Student: A tyrosine juts from a helix of our target, an HNH nuclease domain-containing protein from Bacteroidaceae. How does the minibinder fit around it?

Target sequence: MDIKRIVLESNNEEETDYFVSSDGRIFKEITPSKNGNGYAMVTIYKNGIGYTKSVHRIVAKAFLQKVKGKEYINHINGDKMDNRLENLEWCTPHENTEHYHKTLRNGKPMYNQKACLQIIDGEVIAEYKSLNEASRRTGVSVSNIYCCCIGKTTTAGGYQWKYKI

Starting binder: SVVERYQNKEFTLDAAIDFLEETENYSVDQLIEAFEQFSKSQRDVLMKVVIDMYFLGLDGGQVGDLSDEEFERLIEVLMQ

Computed backbone of the complex, before any changes:
Amino acid sequence: MDIKRIVLESNNEEETDYFVSSDGRIFKEITPSKNGNGYAMVTIYKNGIGYTKSVHRIVAKAFLQKVKGKEYINHINGDKMDNRLENLEWCTPHENTEHYHKTLRNGKPMYNQKACLQIIDGEVIAEYKSLNEASRRTGVSVSNIYCCCIGKTTTAGGYQWKYKI
Amino acid sequence: SVVERYQNKEFTLDAAIDFLEETENYSVDQLIEAFEQFSKSQRDVLMKVVIDMYFLGLDGGQVGDLSDEEFERLIEVLMQ
């Protein structure tokens, strides 16, 4: 199925945001908005009800084969507005953190600078300047470390975790 | 409402992410009110996703813009 942009011949062949398919369908390009975290968002309407969706999740769910245990999407080149299929992959939170840290952390503020302690058998075996660093260094998910630090769970990844005083 | 579309669903991580995307324009107070309407099992899944979004700035994550105080308010409700 081929898709081509519609032009207004009566208006000096002015290009529109409308497209036609070779099977006779008409489409309109929706310009995504950018949310506070830099992601492209669209609202899809059905029966007058709006459903807000991220463009990258629409693209990934439609075209990428789902990978068991991976529910997040990574922008391979780090550009959150670049939602071409070749720039998207399914990932875990840990994989996304490592990519983001390696590619995008140059000069940017770090989230939540609360130091934490990695503990085994009552002894502190390491200190990390943040939960993100602890997660990156140990492979234990940030959510599991956080839940341990706030007392919801007792261990994460075989360790106890506490915020540093 | 968005909450009604999710209230009687088993929450996968995908469903929790979808809910948070569809409520990206909610205030913190509106999110708290929504979270209070979910079951404990739904709140446990939401808690995992909210923590991931907040600390990591992950996809669909309006939660990543929260202040530490706002984040803690959400976690308090999700722990109930």

Tutor: All structures and outcomes here are computed predictions, not measurements. That tyrosine, target Y146, lies against binder I51, F55, F71 and I75. Elsewhere, acidic residues on binder helix 2 pair with target K53, R57 and K61, and the loop after helix 4 runs past target Y39 and Y72.

Student: What does the substitution G64E do in that loop?

Tutor: Predicted binding stays about the same. Glycine only grazes target N37 and Y111, whereas glutamate rests on N37 and forms a backbone hydrogen bond to target N112. Salt bridges lost elsewhere may offset this. The starting design remains the running best.

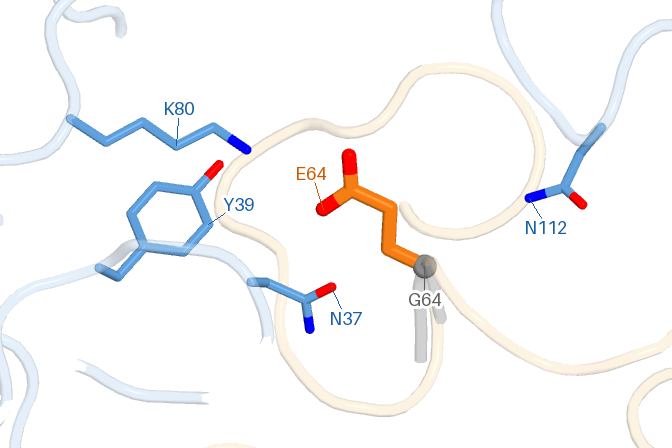
G64E is shown near target N37, Y39 and N112, with the old side chain gray, the new one orange and target residues blue. These views use one predicted model apiece and draw its polar contacts as dashes; the description keeps to bonds found in a majority of the models.

Student: And G57N, in the same loop?

Tutor: It makes no real difference in silico and is dropped. The glycine backbone hydrogen-bonds to target Y39; asparagine gives that up and merely brushes Y39 and its surroundings.

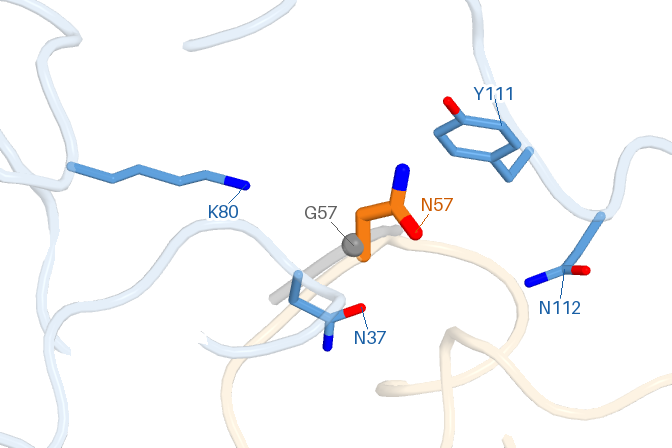
G57N is shown with target N37, K80, Y111 and N112.

Student: How does I17D+K40R fare?

Tutor: This candidate is predicted to bind worse and is discarded. In helix 2, I17 lies against target R57, E71 and Y72, while K40 in helix 4 sits near the similarly charged target K152. The new complex cannot be placed reliably, so I can only infer that trading a hydrophobic contact for an acid beside E71 may hurt.

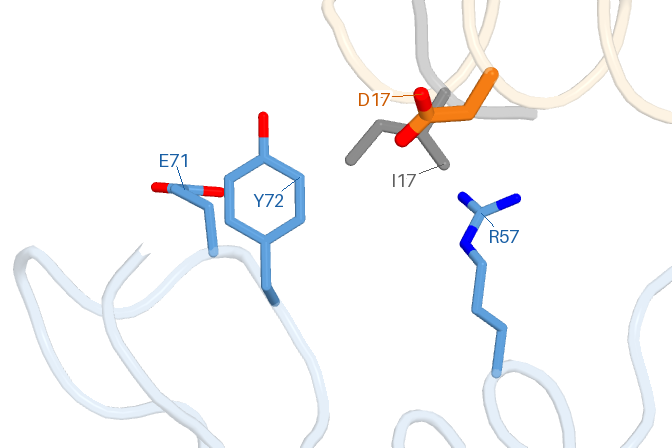
I17D is shown with target R57, E71 and Y72.

Student: What about E22D+K40I?

Tutor: The prediction is essentially unchanged, so neither is kept. The shorter acid in helix 2 exchanges a salt bridge with target K53 for a hydrogen bond to the backbone of target T52. Isoleucine removes the positive charge near target K152 but finds no lasting partner.

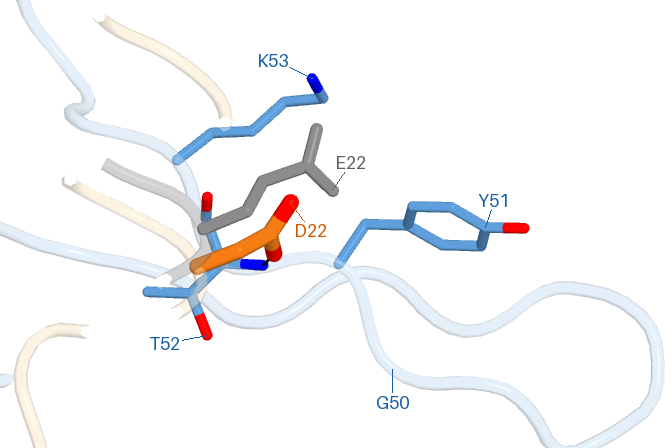
E22D is shown with target Y51, T52 and K53.

Student: Does Q62R change anything?

Tutor: It is about as likely to bind, by the model, and is set aside. Neither glutamine nor arginine at this loop position holds a steady contact with the target.

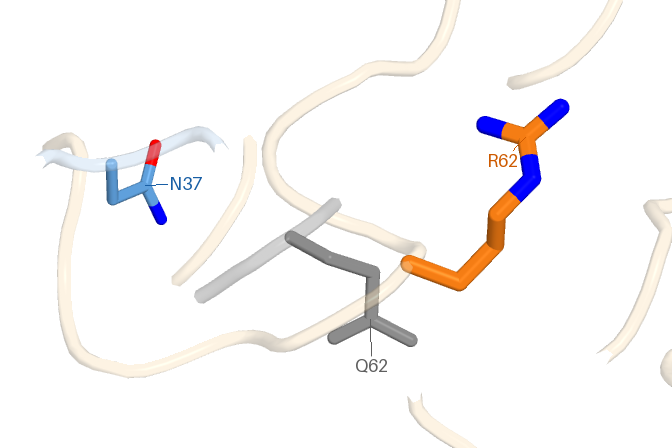
Q62R is shown with target N37.

Student: And L58F?

Tutor: It ties in silico, so leucine stays. This loop residue nestles among target Y72, P93 and N96. Phenylalanine keeps Y72 and N96 but loses P93, so the larger ring brings no evident benefit.

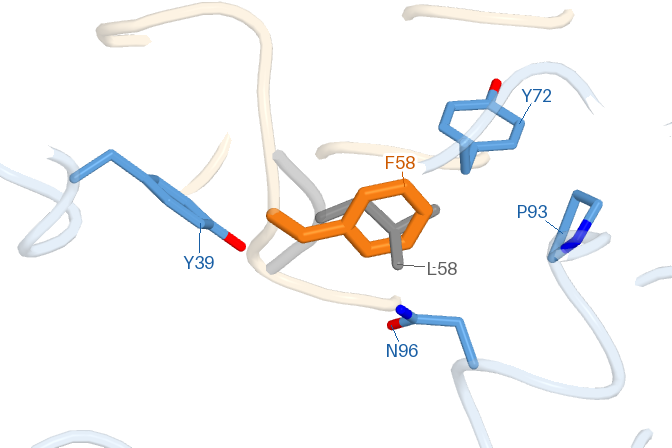
L58F is shown with target Y72, P93 and N96.

Student: What happens with E24W?

Tutor: It is predicted to improve binding and gives us a new running best. In the loop after helix 2, glutamate hydrogen-bonds to target N35 and touches M41. Tryptophan spreads across target N35, M41 and T52, suggesting that a broad ring suits this strand surface. Helix 4 also gains contacts with target V142, N112 and K114, although some salt bridges disappear.

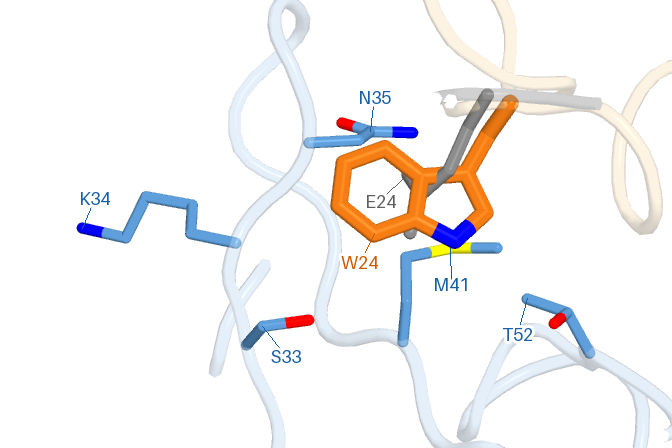
E24W is shown with target N35, M41 and T52.

Student: How about D14Q+E21V+M53V+D59E on top of that?

Tutor: Predicted binding holds level, and none is carried forward. In helix 2, Q14 replaces salt bridges to target R57 and K61 with hydrogen bonds to R57 and E71, while V21 gives up polar links to target S54 and R57. Binder E59 picks up a hydrogen bond to S54, and V53 hardly reaches target Y72. Gains and losses may cancel.

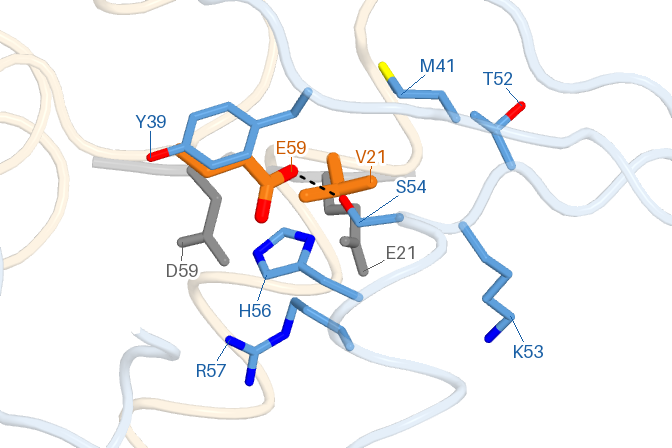
D59E and E21V are shown with target Y39, K53, S54, H56 and R57.

Student: What does V63F do?

Tutor: It underperforms in silico, so valine stays. This loop valine has no stable target contact, and phenylalanine only skims target N112. Meanwhile, binder W24 loses target M41 and binder D59 loses its hydrogen bond to target H56. Perhaps the added bulk disturbs the loop.

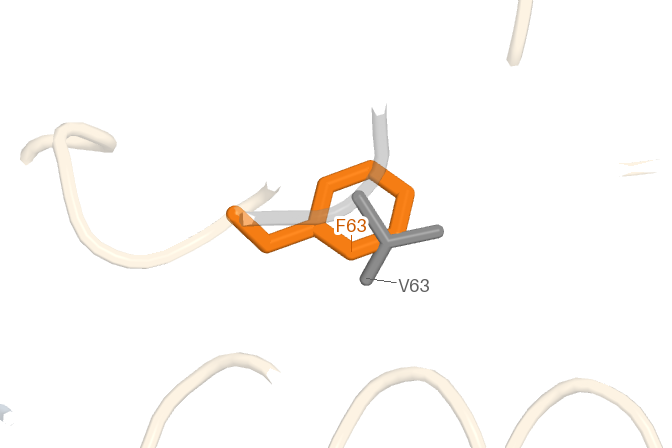
V63F is shown with no target residue close enough to draw.

Student: And W24F+Y54R+L58F+G64E?

Tutor: This candidate is predicted to bind far worse and is rejected. The smaller ring at 24 loses target M41, and F58 again loses target P93. R54 retains the tyrosine's contacts with target N112, and E64 adds a salt bridge to target R105. Thinner hydrophobic packing may explain the drop, but no single substitution can be blamed.

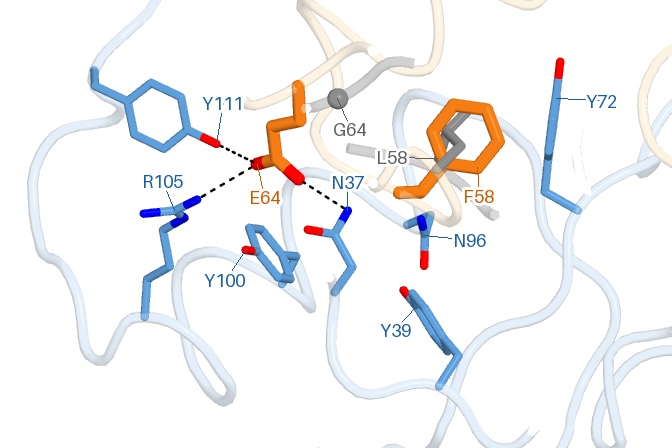
L58F and G64E are shown with target Y72, N96, R105 and Y111.

Student: What about L13A+L56M+G57N+G64E?

Tutor: Together they are predicted to boost binding, and this becomes the running best. A13 still touches target E71. At the end of helix 4, flexible M56 keeps leucine's contacts with target N132 and V142 and also reaches P93 and H94. N57 leaves target Y39 for M110 and Y111, hydrogen-bonding to the latter's backbone, and E64 also leans on Y111. G57N and G64E are each neutral on the starting design, so the gain may depend on the combination or on the other substitutions.

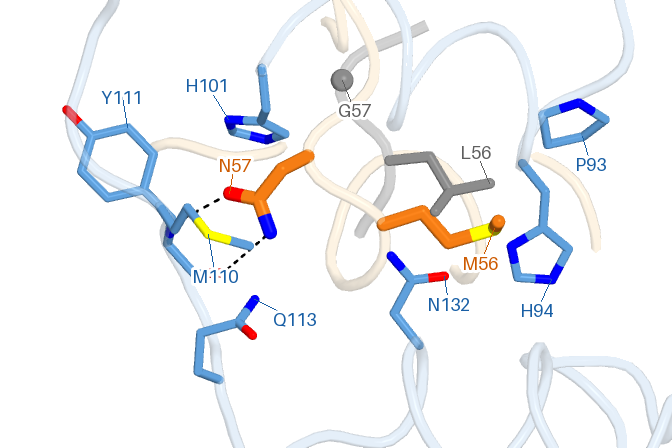
L56M and G57N are shown with target P93, H94, M110 and Y111.

Student: How does D59N+E64R compare?

Tutor: It is less likely to bind, by the model, and is not kept. N59 loses the aspartate's salt bridge to target K80 and its hydrogen bonds to Y39. R64 lets go of target Y111 and N112, and the binder shifts position. The loop may need its negative charge near these basic parts of the target.

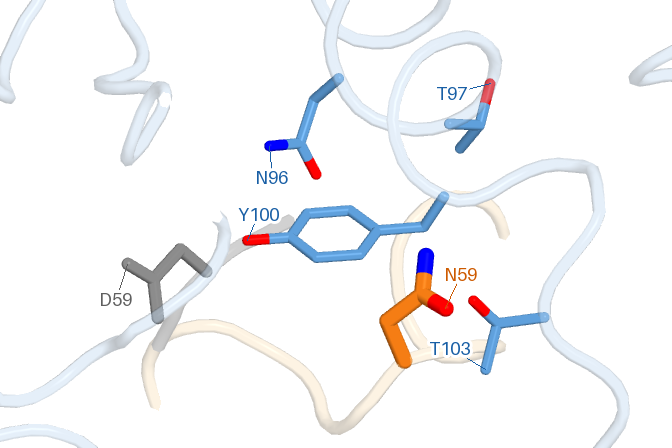
D59N is shown near target N96, T97 and Y100, with the old binder laid onto the new pose.

Student: And Q62L?

Tutor: It is predicted to diminish binding sharply, so glutamine stays. Glutamine only brushes target N35 and N37, and leucine only N37, so local contacts do not explain so large a fall. Elsewhere, binder Y54 loses a hydrogen bond to target N112, and contacts with target S143 and Y100 slip, hinting at an indirect effect.

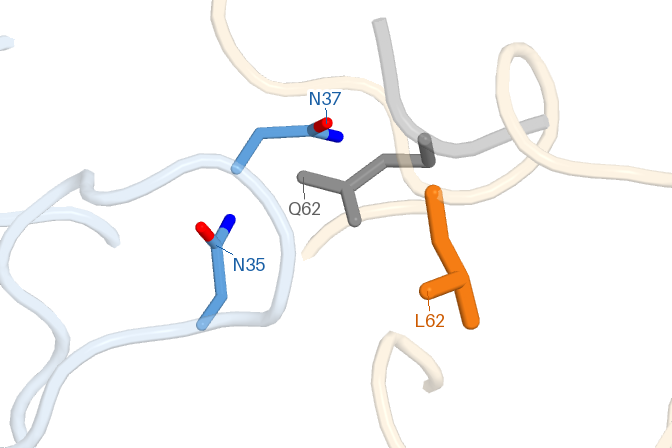
Q62L is shown with target N35 and N37.

Student: What comes of K48E+D59E?

Tutor: This candidate outperforms the running best in silico and replaces it. Position 48 in helix 4 touches target S143 with either charge. The longer acid at 59 leaves target K80 and Y100 to lie against Y39, H56 and Y72, with a hydrogen bond to H56 and a salt bridge to R57. That reach plausibly helps, though D59E is never tried alone and also appears in an earlier neutral candidate.

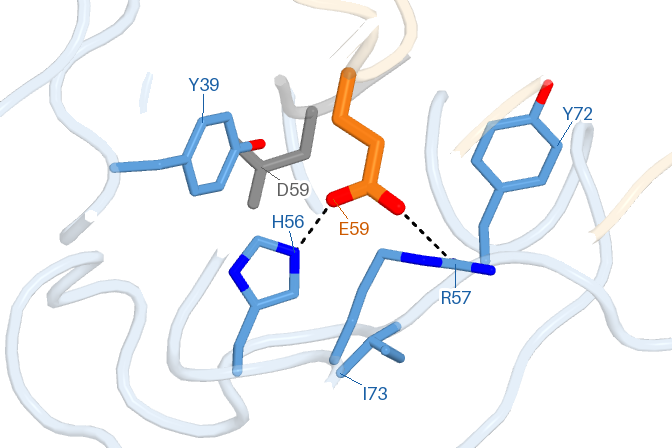
D59E is shown near target Y39, H56, R57 and Y72, with the old binder laid onto the new pose.

Student: And R5Q+E48L?

Tutor: The pair is predicted to impair binding severely and is dropped. In helix 1, arginine lies against target Y51, which the shorter glutamine scarcely reaches. Leucine still touches target S143. Helix 2 also loses the contact of I17 with target E71 and the salt bridge from D18 to target R57, so the damage may extend beyond the substituted sites.

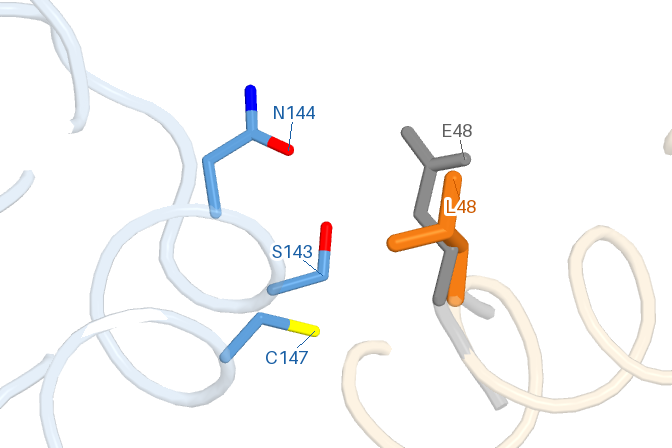
E48L is shown with target S143, N144 and C147.

Student: Which design comes out best overall?

Tutor: The one carrying L13A+E24W+K48E+L56M+G57N+D59E+G64E. It is predicted to bind far better than the start, with a confidently modelled interface.

Final binder: SVVERYQNKEFTADAAIDFLEETWNYSVDQLIEAFEQFSKSQRDVLMEVVIDMYFMNLEGGQVEDLSDEEFERLIEVLMQ

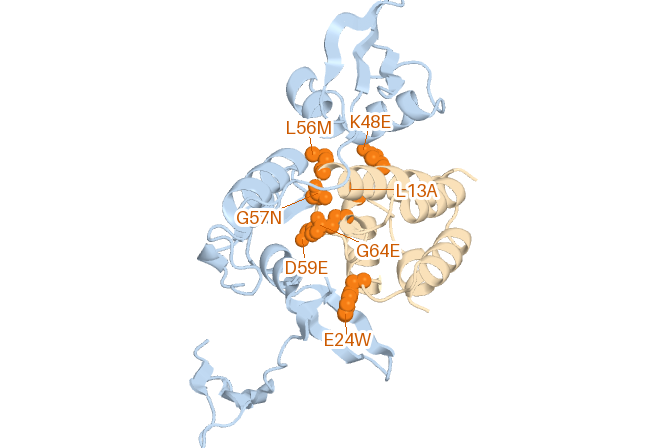
The final complex is shown with the target pale blue, the binder pale orange and side chains that differ from the start as orange spheres.

Student: So what does this target want from a binder?

Tutor: The predictions favor hydrophobic side chains at binder 51, 55, 71 and 75 around target Y146, with M56 and L58 covering target P93 and I17 against target Y72. They favor tryptophan at 24 beside target N35, the only substitution that helps on its own. Acids suit the basic patches: binder D14, D18 and E59 meet target R57, and E64 meets target R105. Binder Y54 and N57 supply hydrogen bonds to target N112 and Y111.

They disfavor leucine at 62 and phenylalanine at 63, although both positions make little contact. Less certainly, since these changes come in groups, they argue against an acid at 17, shortening R5, shrinking W24, or removing the negative charges at 48, 59 and 64.